The target is ribonuclease VapC24 from Mycobacterium tuberculosis: MLSIDTNILLYAQNRDCPEHDAAAAFLVECAGRADVAVCELVLMELYQLLRNPTVVTRPLEGPEAAEVCQTFRRNRRWALLENAPVMNEVWVLAATPRIARRRLFDARLALTLRHHGVDEFATRNINGFTDFGFSRVWDPITSDG

We start from this antibody Fv, numbered sequentially along each chain: VH: QVQLQESGPGLVKPSETLSLTCTVSGFSISDYAWHWVRQAPGKGLEWLGVIDATGIVFYNTPFTSRLTISVDTSKNQFSLKLSSVTAADTAVYYCARLGIYTDTHWGQGTLVTVSS VL: EIVLTQSPDFQSVTPKEKVTITCRASQSVNSRLHWYQQKPDQSPKLLIKHASTLESGIPSRFSGSGSGTDFTLTINSLEAEDAATYYCQQMFSLPFTFGQGTKLEIK

In silico complex, binder last:
């Protein structure tokens, strides 16, 4: 089962960025797949980024940002994933010496996805997700093969 | 089995709107992305646009001002409207599901002639 | 926009010969390049997906290779029914684009 990180969804919605055409093409390809899952943690982050003027040049109002997230939730072929009981594991990871502060949020997402049986993860942040037992972590929108 | 069928007028006057409908059987239209592709007589294939499963549309650059792709889930149909047509828009129009990870399906195509 | 340039535009071929058609992309499309066959008055038919994966029901004499910018469709031991126009297509980046086509005719 494949899941898709927030950064790819954001680029597909943001026509003002150079990554848009490849990210949108990737989502068009995924539309017919029955083995795609989207996590609510990702959609909550997407909503926040779409409204943030330091992230996007044309931030959305609340109803517009909510509608973007709802379009992903309406795909009947895709699984919609909620939270999972992974926080004990997250707090064990938090005790790792010199762990980056952002790592905990990536860990929560990764462990939630793994709990639900996701084994492939498409993301711009490959390094943030390589240690969670995914069979594949890759960036689908770079031209470097 | 899966079938896509284009329907609409085969003759359209210049400056008017070309309107086509693709009827899909064998699938729920809301589960896939749906494409329009055309081919002028004796010419190659030209991708016009796509409506994805979430209802988002993407158009090929020359058509962004004239092309509308929409879906009617109650009839399991999706549609193409191309405004302000000229003789250059004379072509066979195909509806298609261009799946990479799923089966690819094309309609049989319909010739639309733009002529006074 | 990614331009796909096919070579040759036209080829007259003898049955049972090996035929090679190339497609060059103006920028990398990784392996997201597909090959179609179109016979007169018919819809396009998918032959090869993802550069090298043979579509179900397509004869094994068809094969594809390449990645990045340079791609090849090969027909080993051409048959008379293979007379058609062949198109490459990329689906790596919007807008999706087709090559100009390669027409094969039987001598």

Every structure and every effect on binding here comes from a prediction model, with nothing measured at the bench.

## Mutant 1: heavy 53

We swap heavy Ala53 to Pro, in CDR-H2, where the alanine only grazes target Ala31 and Asn75. This yields a binder predicted to grip more firmly than the start, and it becomes our incumbent, the design to beat. Proline rests against target Ala31. Its ring probably fills a small gap and may steady the loop.

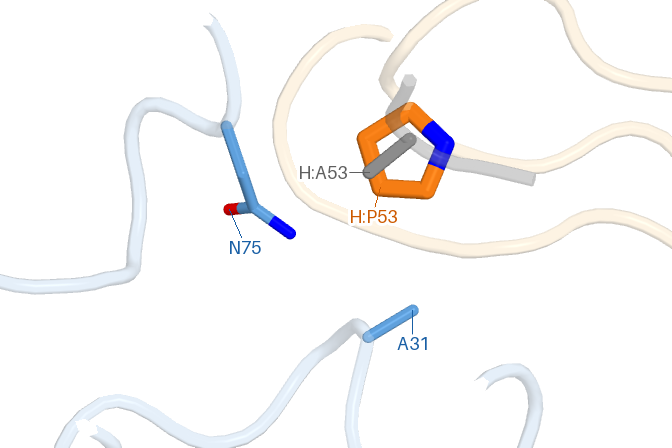
Heavy Ala53 to Pro, with the old side chain gray, the new one orange, and target Ala31 and Asn75 blue. The close-ups each come from a single predicted structure, whose polar contacts are dashed; a bond that most other predictions lack is treated as absent in the text.

## Mutant 2: four loops

Now take heavy Ala33 to Leu, heavy Ile100 to Asn, light Asn30 to Gln and light Phe96 to Val. The heavy pair hardly reach the target; light Asn30 meets target Ser143, and light Phe96 covers target Ala25 and Val28.

Predicted affinity falls sharply, and we keep the incumbent. The complex cannot be placed reliably, so we can only suspect the lost aromatic ring or crowding by leucine.

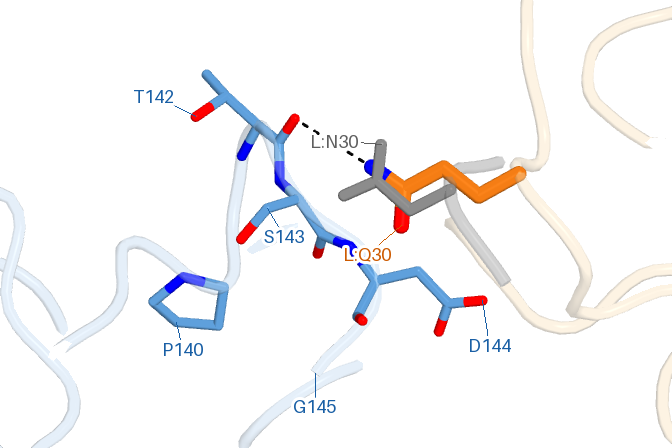
Light Asn30 to Gln, with target Thr142, Ser143 and Asp144.

## Mutant 3: light 30 and 32

In CDR-L1, we swap light Asn30 to Leu and light Arg32 to Lys. The asparagine touches target Ser143; the arginine forms a salt bridge with target Glu29 and hydrogen-bonds to the backbone of target Pro140.

This form is predicted to grip more tightly, and both swaps join the incumbent. Leucine lies across target Thr142 and Ser143, while lysine keeps the salt bridge. The broader packing may explain the gain, though neither swap is tested alone.

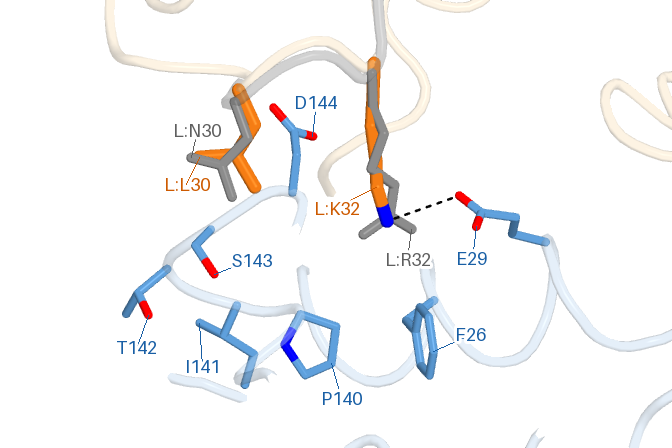
Light Asn30 to Leu and Arg32 to Lys, with target Glu29, Pro140, Thr142 and Ser143.

## Mutant 4: heavy 54, light 93

Next come heavy Thr54 to Gly and light Ser93 to Ala. The threonine leans on target Thr71 and Asn75; the serine skims target Asp21, Ala22 and Ala25.

The pair yields a binder expected to hold about as firmly, so the incumbent stays. Glycine's backbone hydrogen-bonds to target Arg74, and alanine settles against target Asp21 and Ala22, perhaps offsetting the lost threonine contacts.

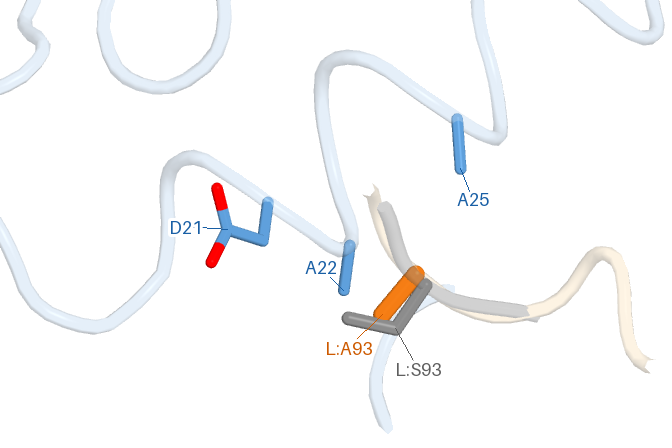
Light Ser93 to Ala, with target Asp21, Ala22 and Ala25.

## Mutant 5: heavy 102, light 92

We try heavy Thr102 to Asn and light Phe92 to Met. The threonine brushes target Gly32, and the phenylalanine contacts target Ala22 and Ile141.

Computed affinity holds level, and neither swap is kept. Asparagine hydrogen-bonds to the backbone of target Gly32, and methionine retains target Ile141. A flexible hydrophobic side chain can apparently stand in for the ring.

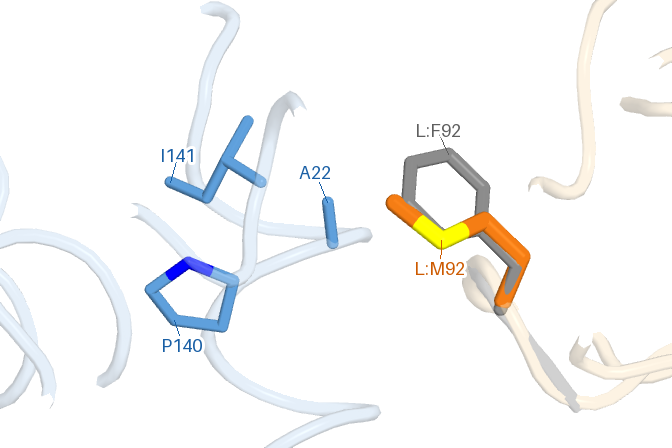
Light Phe92 to Met, with target Ala22, Pro140 and Ile141.

## Mutant 6: heavy 56

What about heavy Ile56 to Phe? The isoleucine sits against target Thr71.

The Phe form grips about as tightly in the model, and we set it aside. The ring reaches target His20, Ala24 and Val28, but leaves Thr71, and heavy Phe58 loses target Ala24. That looks like an even trade.

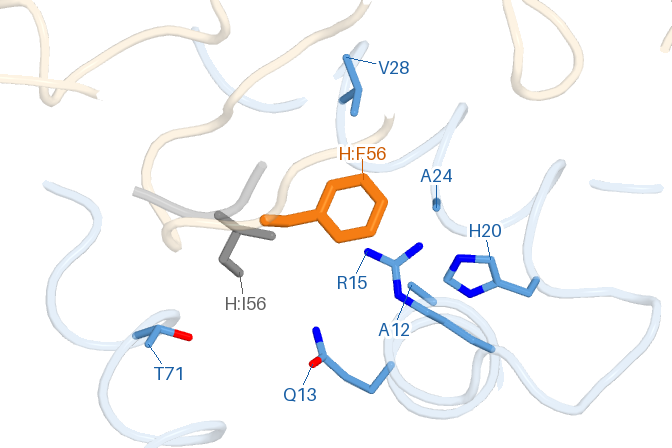
Heavy Ile56 to Phe, with target His20, Ala24, Val28 and Thr71.

## Mutant 7: two hydroxyls

Here we swap heavy Phe58 to Tyr and light Phe96 to Tyr. Both rings lie on a target helix, the first at Ala24 and Val28, the second at Ala25 and Val28.

This yields much the same predicted grip, leaving the incumbent in place. Heavy Tyr58 keeps its contacts, while light Tyr96 eases away, possibly because a hydroxyl gains little on this nonpolar patch.

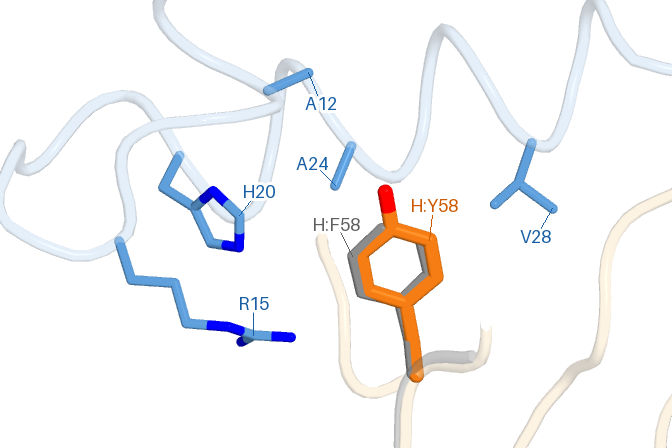
Heavy Phe58 to Tyr, with target Arg15, Ala24 and Val28.

## Mutant 8: CDR-H2 and the light chain

Consider heavy Thr54 to Asn, heavy Val57 to Thr, light Leu30 to Gly and light Phe92 to Arg. On the target, the threonine contacts Thr71 and Asn75, the valine grazes Arg15, the leucine covers Thr142 and Ser143, and the ring meets Ala22 and Ile141.

Predicted affinity worsens, and we drop the set. Asparagine, threonine and arginine all make hydrogen bonds, to target Asn75, Arg15 and the Pro140–Ile141 backbone respectively. But glycine gives up leucine's packing, and the new bonds plausibly cannot repay the lost hydrophobic contact.

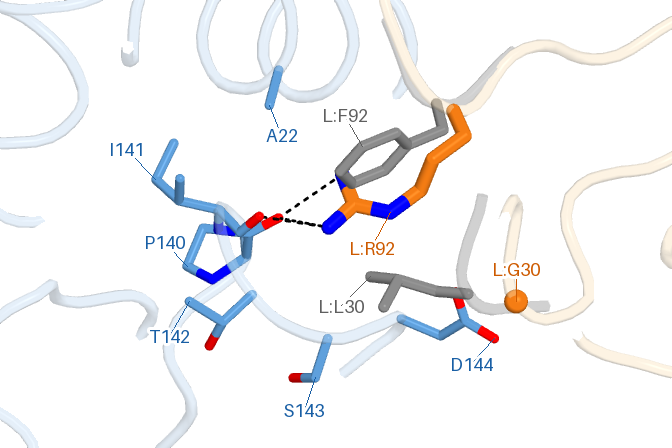
Light Phe92 to Arg and Leu30 to Gly, with target Ala22 and Pro140 through Asp144.

## Mutant 9: light 92

Now we swap only light Phe92 to His, replacing the ring against target Ala22 and Ile141.

The His form is expected to grip about as tightly and is not adopted. Histidine loses target Ala22 but stays on Ile141 and hydrogen-bonds to its backbone, which may compensate.

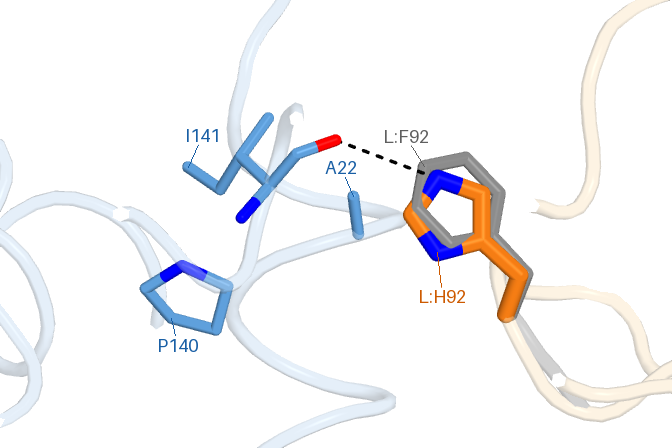
Light Phe92 to His, with target Ala22, Pro140 and Ile141.

## Mutant 10: around target Glu29

We combine heavy Ile29 to Val, heavy Tyr101 to Pro, light Lys32 to Arg and light Ser93 to Ala. The tyrosine hydrogen-bonds to target Glu29 and touches target Arg33; the lysine pairs with that same glutamate. The other two make little or no contact.

The resulting binder is predicted to hold about as firmly, so nothing carries forward. Proline scarcely reaches target Glu29, and arginine turns to target Asp144 and the backbone of Pro140 and Ser143. Those bonds may replace the ones surrendered.

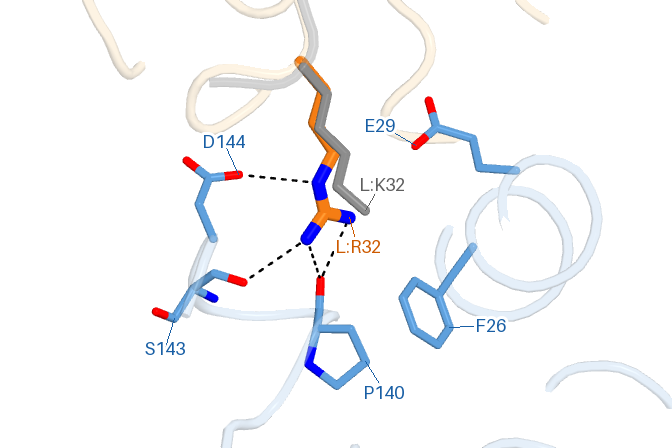
Light Lys32 to Arg, with target Glu29, Pro140, Ser143 and Asp144.

## Mutant 11: heavy 35 and 58

Take heavy His35 to Tyr with heavy Phe58 to Tyr. The histidine just reaches target Val28, while the phenylalanine covers target Ala24 and Val28.

Modelled affinity is maintained, as is the incumbent. Each tyrosine touches what its predecessor did, which probably explains the tie.

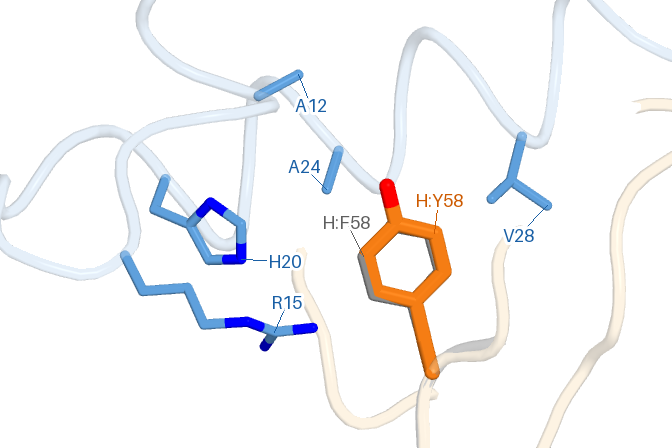
Heavy Phe58 to Tyr, with target His20, Ala24 and Val28.

## Mutant 12: heavy 101 and the light chain

Now come heavy Tyr101 to Trp, light Lys32 to Tyr, light Ser93 to Lys and light Phe96 to Met. The first two originals engage target Glu29, the serine skims the helix near target Ala22, and the phenylalanine covers target Ala25 and Val28.

This form is predicted to grip far less tightly and is discarded. No dependable arrangement emerges, so contacts cannot tell us why. Like mutant 2, it removes the ring at light 96, which is suggestive but not proof.

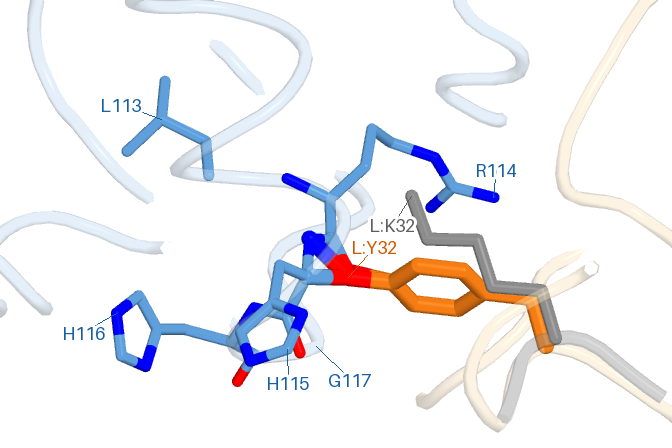
Light Lys32 to Tyr, with the old binder laid onto the new pose and target Leu113 through Gly117 drawn.

## Mutant 13: all three heavy loops

On the heavy chain, we swap Tyr32 to Asp, Thr54 to Gly, Phe58 to Tyr and Tyr101 to Arg. In that order, the originals touch target Gly32 and Arg77; Thr71 and Asn75; Ala24 and Val28; and Glu29 and Arg33.

Together they yield a slightly firmer predicted grip, and all four enter the incumbent. Aspartate hydrogen-bonds to the backbone of target Gly32, glycine's backbone bonds to target Arg74, and tyrosine preserves the helix contacts. Arginine forms a salt bridge with target Glu29 but sits near the positive target Arg33, which may limit the gain. No single swap can claim the credit.

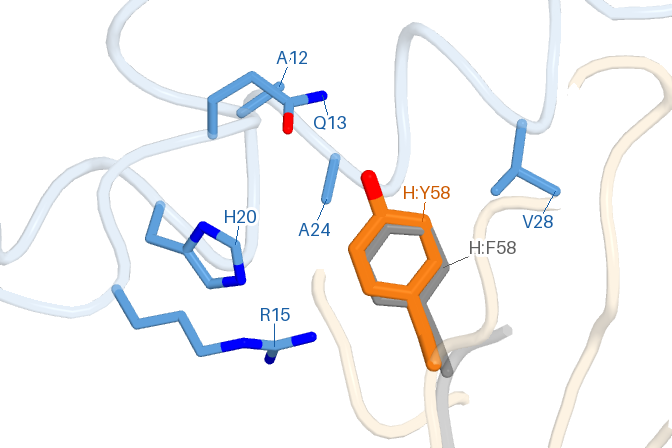
Heavy Phe58 to Tyr, with target Gln13, Arg15, Ala24 and Val28.

## Mutant 14: light 91

We swap light Met91 to Leu, where the methionine only brushes target Ala25.

Predicted affinity is essentially unchanged, so methionine stays. Leucine is equally peripheral. Notice that heavy Arg101 loses its salt bridge to target Glu29 without evident cost, so that bridge may be dispensable.

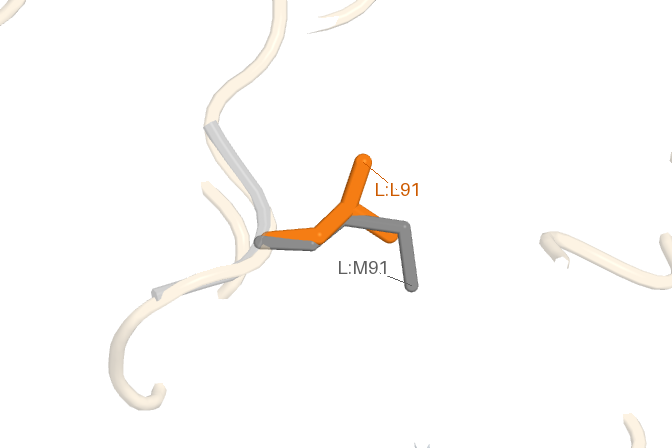
Light Met91 to Leu, with no target residue near enough to draw.

## Mutant 15: CDR-H2 and both third loops

Here are heavy Gly54 to Asn, heavy Val57 to Thr, heavy Ile100 to Leu and light Phe92 to Arg. Glycine bonds to target Arg74, valine grazes target Arg15, isoleucine has no lasting contact, and phenylalanine meets target Ala22 and Ile141.

This form grips less tightly in the model, and the incumbent stands. Asparagine trades target Arg74 for Thr71 and Asn75, threonine's backbone bonds to target Arg15, and arginine keeps target Ala22 while bonding to the Ile141 backbone. These same three residues appear in mutant 8, so at least one probably fits poorly.

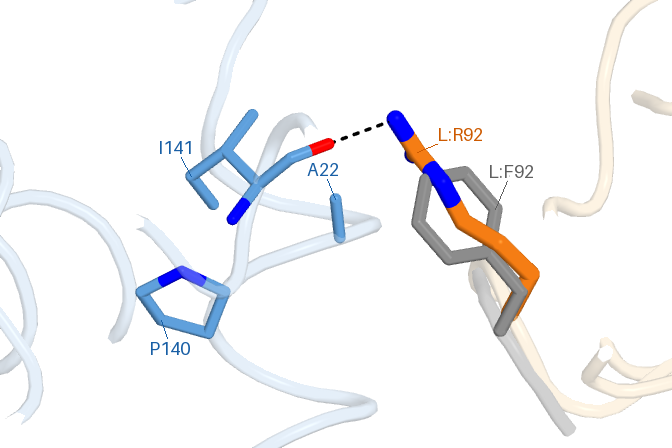
Light Phe92 to Arg, with target Ala22, Pro140 and Ile141.

## Mutant 16: heavy 102, light 93

We pair heavy Thr102 to Glu with light Ser93 to Ala. In this incumbent, the threonine rests on target Gly32 and Arg33, and the serine on target Asp21.

They yield a binder expected to hold about as firmly, and neither is retained. Glutamate keeps the threonine's contacts but approaches the negative target Asp35, while alanine adds target Ala22. Small gains and costs may cancel.

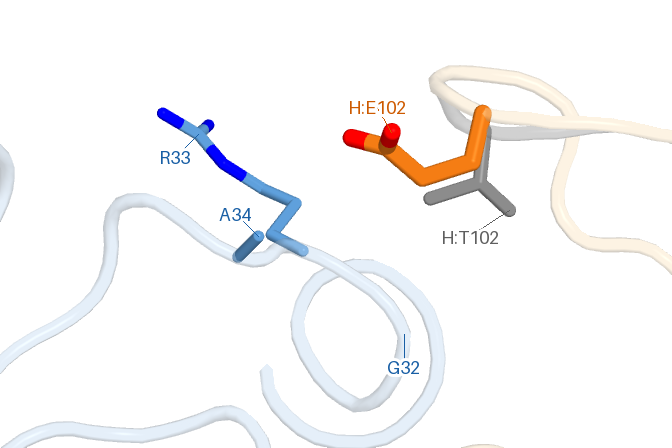
Heavy Thr102 to Glu, with target Gly32, Arg33 and Ala34.

## Mutant 17: two serines

Next are light Ser31 to Lys and light Ser93 to Met. The first serine hydrogen-bonds to target Asp144 through both backbone and side chain; the second touches target Asp21.

Computed affinity stays level, and we keep the serines. Lysine preserves the backbone bond, and methionine spans target Asp21 and Ala22, suggesting that neither hydroxyl is essential.

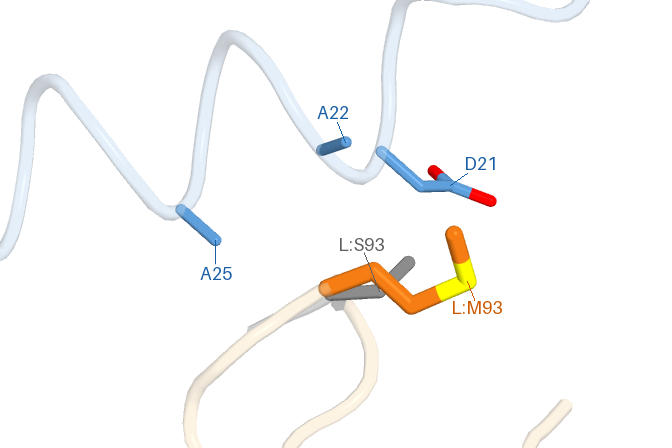
Light Ser93 to Met, with target Asp21, Ala22 and Ala25.

## Mutant 18: polar swaps on both chains

We try heavy Phe27 to Glu, heavy Gly54 to Glu, light Leu30 to Asn and light Leu94 to His. The phenylalanine skims target Arg77, the glycine bonds to target Arg74, and light Leu30 covers target Thr142 and Ser143. Light Leu94 nestles against target Asp21, Ala24 and Ala25, bonding backbone to backbone with the aspartate.

This form is predicted to grip far more loosely, and we leave it. Without a trustworthy placement the cause is uncertain, though losing two well-packed leucines is a reasonable suspect.

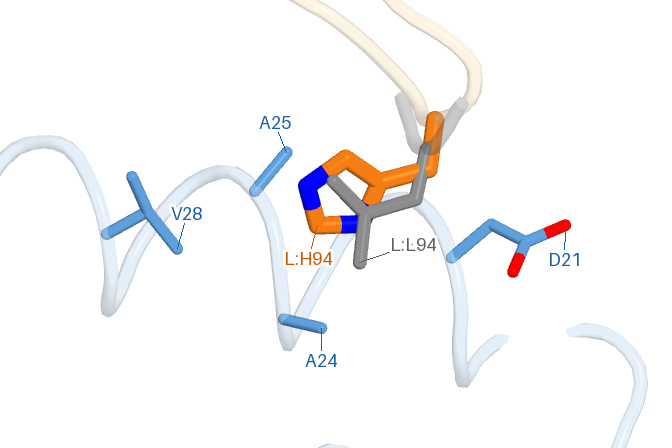
Light Leu94 to His, with target Asp21, Ala24, Ala25 and Val28.

## Mutant 19: light 30

We swap light Leu30 to Arg, replacing the side chain on target Thr142 and Ser143.

This yields a slightly weaker predicted grip, so leucine stays. Arginine keeps both contacts, adds target Asp144 and hydrogen-bonds to the backbone of target Thr142. Contacts alone do not explain the dip; perhaps restraining and partly burying a long, charged side chain costs more than it returns.

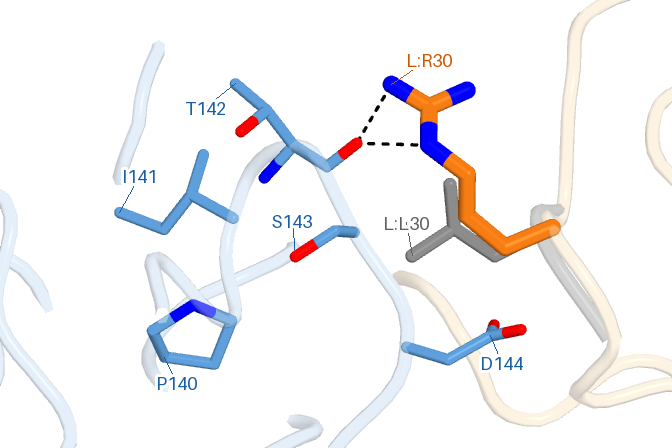
Light Leu30 to Arg, with target Thr142, Ser143 and Asp144.

## What this target wants

Our best design is mutant 13, which also carries the swaps of mutants 1 and 3 and is predicted to bind far better than the start, with a confidently modelled interface: VH: QVQLQESGPGLVKPSETLSLTCTVSGFSISDDAWHWVRQAPGKGLEWLGVIDPGGIVYYNTPFTSRLTISVDTSKNQFSLKLSSVTAADTAVYYCARLGIRTDTHWGQGTLVTVSS VL: EIVLTQSPDFQSVTPKEKVTITCRASQSVLSKLHWYQQKPDQSPKLLIKHASTLESGIPSRFSGSGSGTDFTLTINSLEAEDAATYYCQQMFSLPFTFGQGTKLEIK

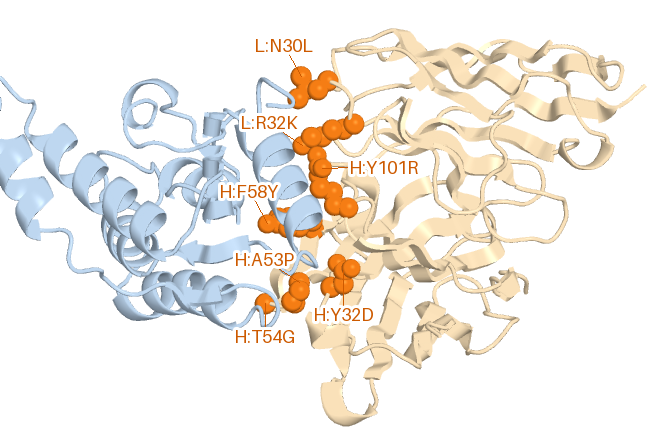
The whole final complex, with the target pale blue, the binder pale orange, and side chains that differ from the start as orange spheres.

So what do the predictions favor? First, hydrophobic cover for the target helix at Ala24, Ala25 and Val28, supplied by heavy Val50, light Leu94 and aromatic rings at heavy 58 and light 96, where Phe or Tyr serves. Beside that patch they favor proline at heavy 53, the only gain traced to a single swap.

Along the target's tail, they favor leucine at light 30 and a sizeable uncharged residue at light 92. They favor a positive residue at light 32, pairing with target Glu29 or Asp144. Heavy Asp31 meets target Arg76 and Arg77, and the heavy set of Asp32, Gly54, Tyr58 and Arg101 adds a little. Light 93 and heavy 102 tolerate variety.

The predictions disfavor combinations that remove the light 96 ring or light Leu94, and those uniting heavy Asn54, heavy Thr57 and light Arg92, although individual blame remains open. Extra hydrogen bonds often bring no predicted gain, so the safer course is to preserve the hydrophobic packing before adding polar contacts.